The starting design was a nanobody (VHH) modelled against a bacterial bifunctional deaminase-reductase C-terminal domain-containing protein from Cellulomonas, possibly a single domain of it. Every structure and effect described here was predicted, and none rests on a binding measurement.

Target sequence: MRTTVATVYASLDGVVDHPEKWSLPYFNEQAAAYQTDLLSRSDVLLQGRRTYEGFAPYWSTPSDDAYNDRMYEIPKVLISRTLTEGTWHNTTTVTDDPVAAVEKLRVDGDGHVLTYGFGSIAYALAEAGLLDEVHVWVHPVLARTAGPEDLMFSPGDQLVRFAHAGATTLDTGVTILRLVAEPRA

Starting nanobody: QVQLVESGGGLVQAGGSLRLSCAASGRTFFIYDMGWFRQAPGKERDIVAAIRRGSGRTYYADSVKGRFTISRDNAKNTVYLQMNSLKPEDTAVYYCNAELAHPMFSEPVTSWGQGTQVTVSS

Residues are numbered sequentially along each chain, not by an antibody scheme. The binder's CDR3 made most of the contacts. Its A101 and P108 lay against target F55 and Y58, H102 hydrogen-bonded to target Y9 and Q35, and M104 reached strand residues including target Y9 and Y116. Binder residues 105 to 107 gathered around target E20. CDR1 lay along target P25 to A32, and CDR2 met target D64 and N68.

## Variant 1: M104E/E107K

M104E/E107K left computed binding about level, and the parent sequence was kept. Binder E104 stayed against the target strands, losing T7 but hydrogen-bonding to the Y9 backbone. K107 removed a negative charge beside target E20, but gave up a backbone hydrogen bond and only grazed that residue. Gains and losses may have cancelled.

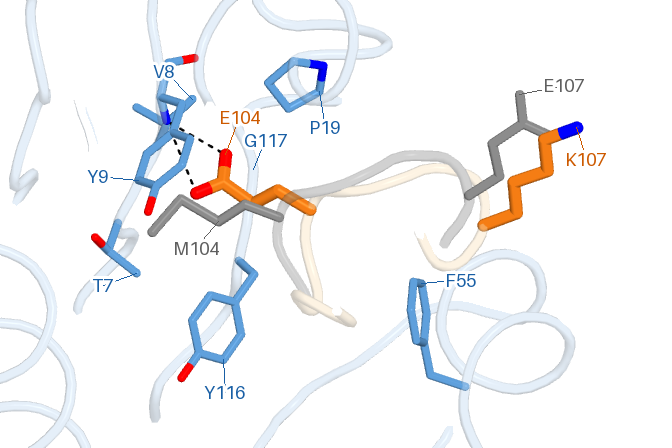
M104E/E107K near target Y9, F55 and Y116, with old side chains gray, new ones orange and target residues blue. The close-ups each come from a single predicted structure, whose polar contacts are dashed; a bond that most other predictions lack is treated as absent in the text.

## Variant 2: R27A

R27A, in CDR1, made little predicted difference and was not adopted. The arginine had hydrogen-bonded to the backbone of target P25, while alanine made no lasting contact, suggesting that this bond contributed little.

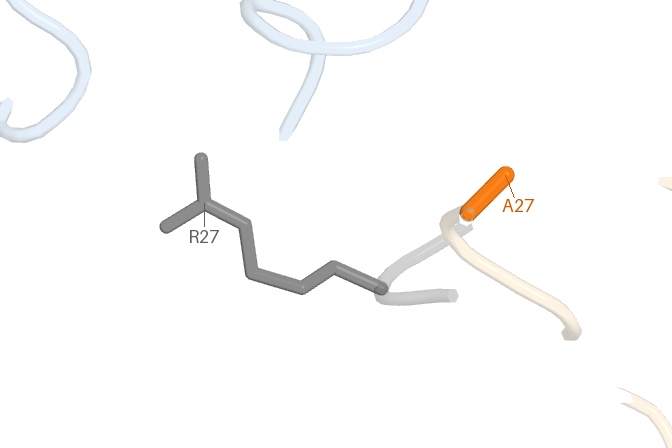
R27A, with the old binder laid onto the new pose and no target residue near enough to draw.

## Variant 3: E99T/F105K

E99T/F105K was a far poorer predicted binder. In the parent sequence, E99 only brushed target Y58, whereas F105 rested against target Y9, P19, E20 and L24. Putting a charge on that partly nonpolar surface may have been costly, but the variant could not be placed reliably and neither change was tested alone.

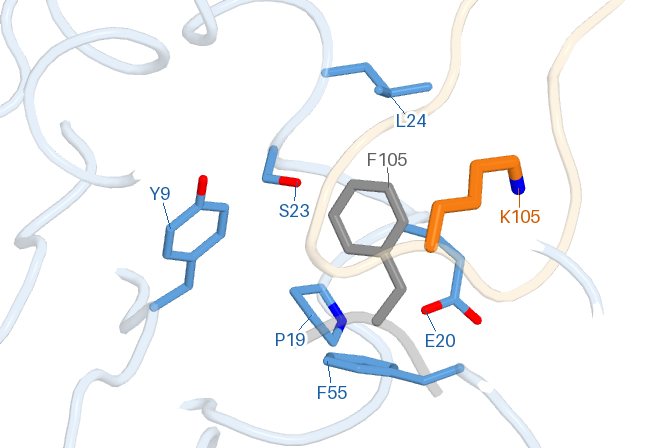
F105K beside target Y9, P19, E20 and L24.

## Variant 4: E107H/P108I

Computed binding went up with E107H/P108I, which became the parent sequence. Binder H107 hydrogen-bonded to target E20, replacing a glutamate that probably repelled it. I108 kept proline's contacts with target F55 and Y58. Nearby, binder S106 gained hydrogen bonds to target H18 and E20, and L100 met target L24. Since variant 1 also removed the like charge without a gain, charge relief may not be the whole explanation.

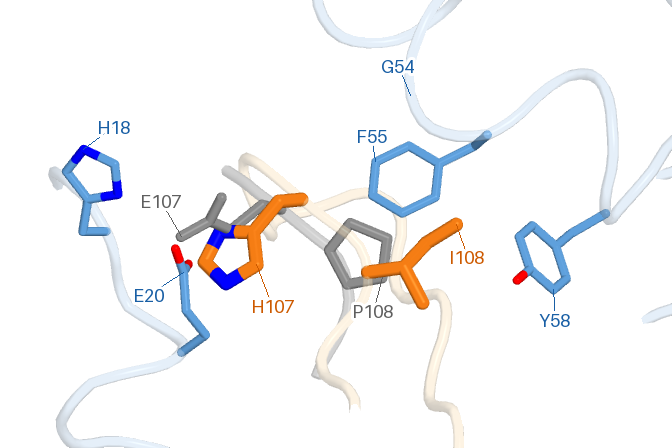
E107H/P108I with target H18, E20, F55 and Y58.

## Variant 5: S55T/A101Y

S55T/A101Y was computed to be unfavorable. In CDR2, T55 added a hydrogen bond to the backbone of target D64. However, A101 had nestled among target F55, Y58 and W59, and tyrosine reached only Y58. Binder I108 also lost its aromatic partners, suggesting that the larger ring displaced the loop.

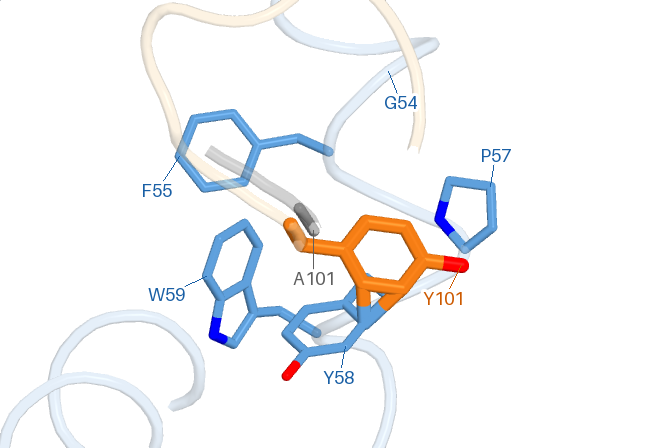
A101Y beside target F55, Y58 and W59.

## Variant 6: I108F

I108F was predicted to diminish binding. The binder's isoleucine had leaned on target F55 and Y58. A rigid ring may have fitted less well there, though no dependable model of the complex emerged to show it.

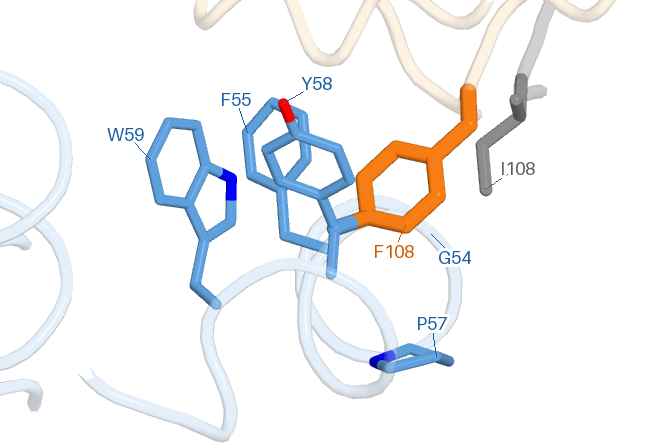
I108F near target F55, P57 and Y58.

## Variant 7: S55R

S55R was a better predicted binder and was carried forward. The serine had touched target D64, but arginine held no stable contact, and binder R53 lost its hydrogen bond to target N68. The contacts did not explain the gain, although longer-range attraction to the acidic target pair D64 and D65 is plausible.

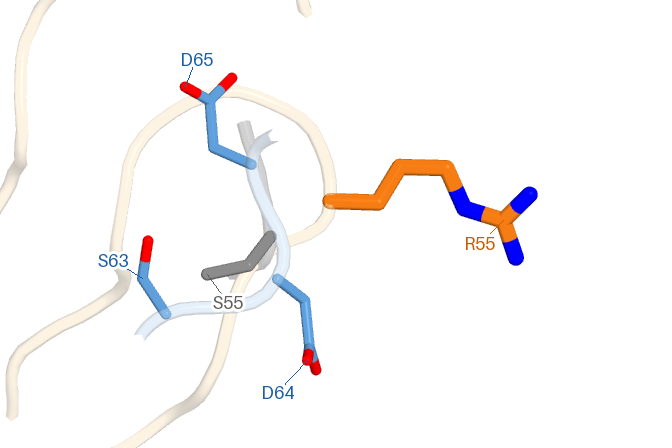
S55R near target S63, D64 and D65.

## Variant 8: A101F

With A101F, computed binding went down sharply. Phenylalanine touched the same target residues as alanine, F55, Y58 and W59, but hydrogen bonds were lost from binder D33 to target Y58 and from the binder's S106 backbone to target E20. Together with variant 5, this suggested room for only a small side chain.

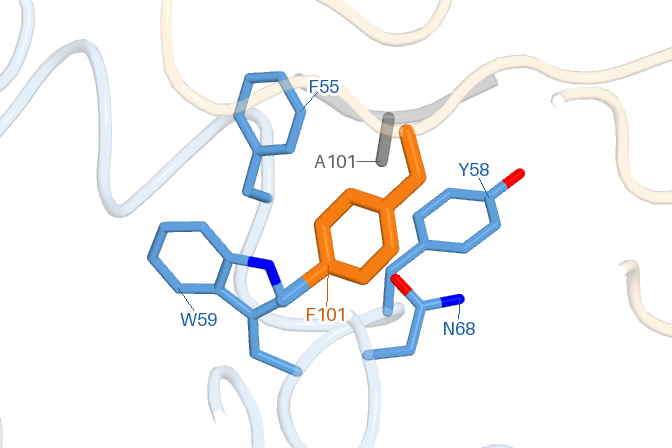
A101F among target F55, Y58, W59 and N68.

## Variant 9: I31Y/I108L

I31Y/I108L was far inferior by the score. Binder I31 had contacted target F27. Tyrosine extended to E29 and A32 as well, while binder F30 lost target N28 and E29, perhaps crowded out. In CDR3, leucine at 108 traded target F55 for Y58. Either change could have caused the drop.

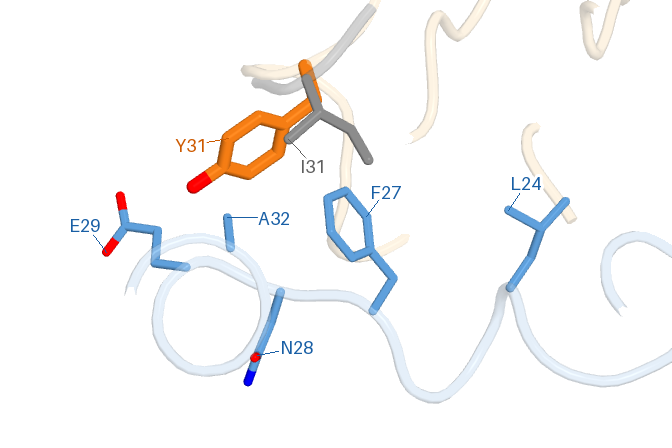
I31Y with target F27, N28, E29 and A32.

## Variant 10: R27W/F105L

R27W/F105L was computed to be strongly unfavorable. In the parent sequence, R27 hydrogen-bonded to target P25 and lay along F27, N28 and T172, whereas tryptophan merely touched P25. L105 kept phenylalanine's partners, target P19, E20 and L24, but binder H102 lost target Y9. The earlier tolerance of R27A hinted at F105L as the cause, though a bulky tryptophan could have done its own harm.

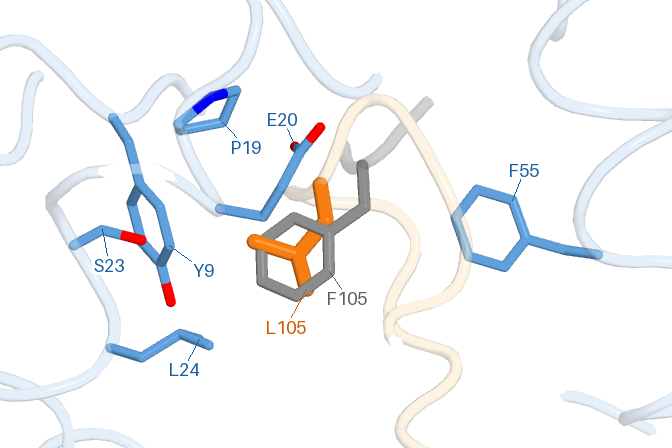
F105L beside target Y9, P19, E20 and L24.

## Variant 11: R52T

Predicted binding was essentially unchanged by R52T, so the parent sequence stood. Both side chains at this CDR2 position touched target S63, and threonine's added hydrogen bond to its backbone brought no evident benefit.

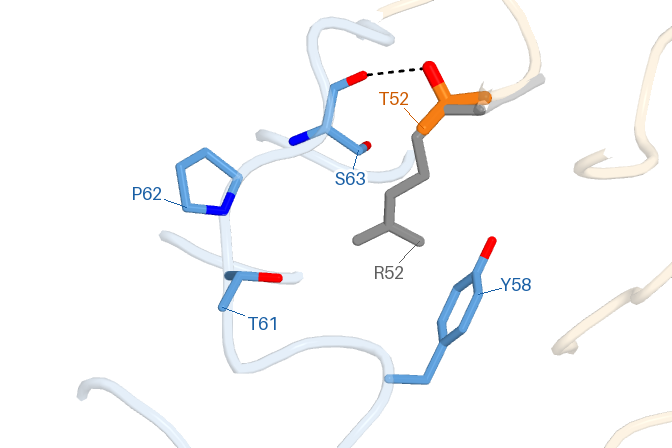
R52T near target T61, P62 and S63.

## Variant 12: D33W/M104Y

D33W/M104Y gave a poorer predicted binder. In CDR1, tryptophan stayed against target Y58 but lost aspartate's hydrogen bond to it. Y104 kept methionine's strand contacts and added hydrogen bonds to target T7 and W137. Meanwhile, binder H102 lost its bond to target Q35 and S106 lost one to target E20, so the new bonds may have come at the expense of established ones.

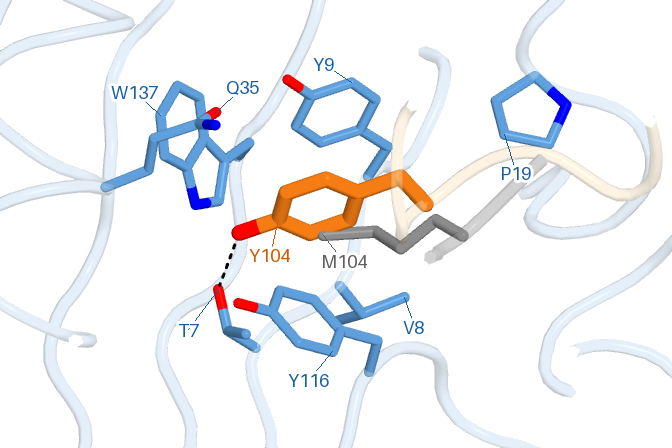
M104Y with target T7, Y9, Y116 and W137.

## Variant 13: Y32N/M104L

Y32N/M104L was predicted to boost binding and became the parent sequence. Binder Y32 had only skimmed target L24, and asparagine had no regular partner, but binder T28 now reached L24. Leucine at 104 kept target V8, Y9 and Y116 while losing T7. CDR1 may have settled closer, or leucine may have suited the strand surface better; the two effects were not separated.

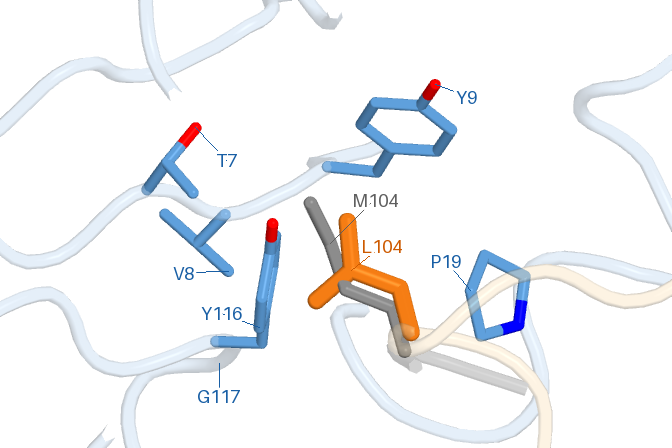
M104L against target V8, Y9 and Y116.

## Variant 14: R27E/T28K

Computed binding fell steeply with R27E/T28K. Binder R27 had contacted target P25, F27, N28 and T172, and T28 had touched target L24. Neither replacement found a lasting partner. The binder shifted, with its F29 taking over contacts from F30 and I31, which suggested that this pair of charges unseated CDR1.

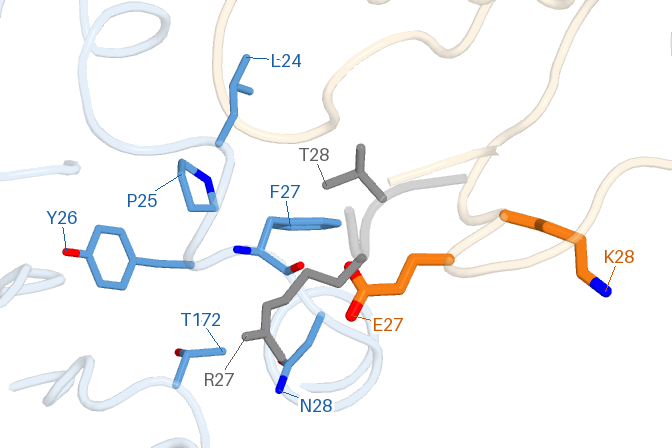
R27E/T28K near target L24, P25, F27 and T172.

## Variant 15: L100G/S106A

L100G/S106A was a much poorer predicted binder. Glycine gave up leucine's contact with target L24. Binder A106 lost serine's hydrogen bonds to target H18 and E20 and lay against G54 and F55 instead. Lost packing, lost polar anchors and a more flexible CDR3 could all have contributed.

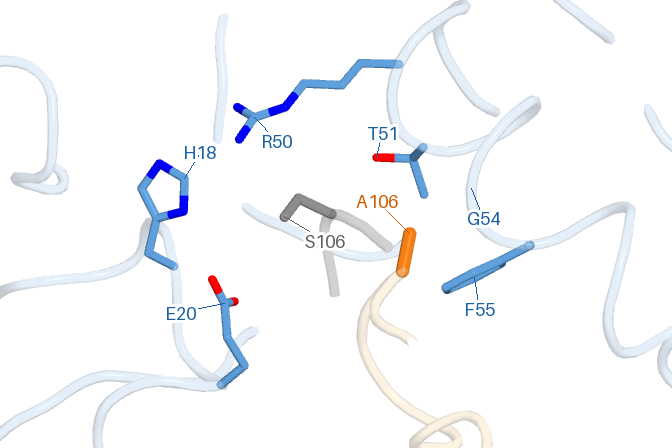
S106A with target H18, E20, G54 and F55.

## Variant 16: L100I

L100I was predicted to diminish binding greatly. Isoleucine still touched target L24, but binder P103 lost target W59 and D33 lost its hydrogen bond to target Y58. Branching closer to the backbone may have distorted CDR3, although the local contact did not account for so large a drop.

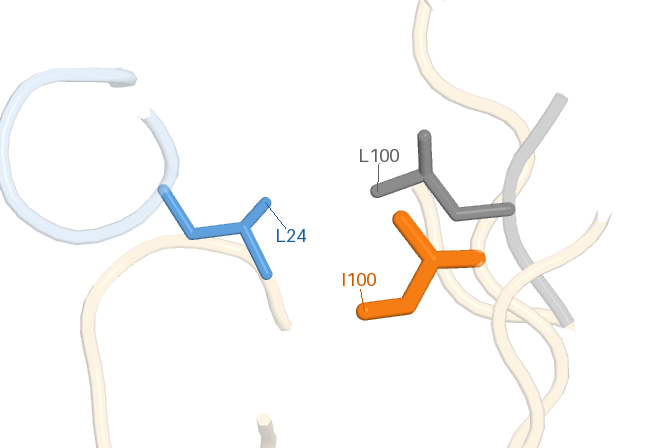
L100I beside target L24.

## The final design

The best design was variant 13, which carried Y32N/S55R/M104L/E107H/P108I and was a far better predicted binder than the start. Its interface was modelled with moderate confidence.

Final sequence: QVQLVESGGGLVQAGGSLRLSCAASGRTFFINDMGWFRQAPGKERDIVAAIRRGRGRTYYADSVKGRFTISRDNAKNTVYLQMNSLKPEDTAVYYCNAELAHPLFSHIVTSWGQGTQVTVSS

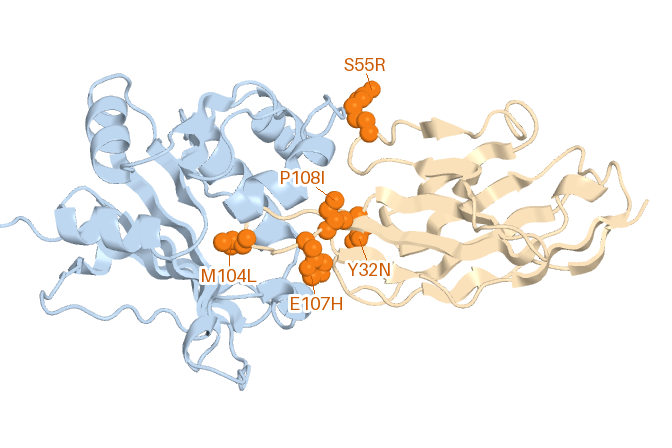
The final complex, with the target pale blue, the binder pale orange and side chains that differ from the start as orange spheres.

The predictions favored an interface carried by the binder's CDR3. Single changes gave the clearest preferences: leucine over isoleucine at 100 against target L24, small alanine at 101 among target F55, Y58 and W59, and isoleucine over phenylalanine at 108. Paired changes pointed less firmly to leucine at 104 on the target strands, phenylalanine at 105, and the hydrogen-bonding S106 and H107 facing target E20. Binder H102 bonded to target Y9 and Q35 in both the starting and final models.

Around this core, the predictions favored a positive CDR2, with R53, R55 and R57 finally meeting target D64 and D65, and a CDR1 seated along target L24 to A32, with its D33 bonded to target Y58. They argued against aromatic rings at binder 101 and 108, the R27E/T28K pair, and combinations that removed F105 or S106. Extra contacts from a larger side chain generally did not pay when other binder residues lost theirs.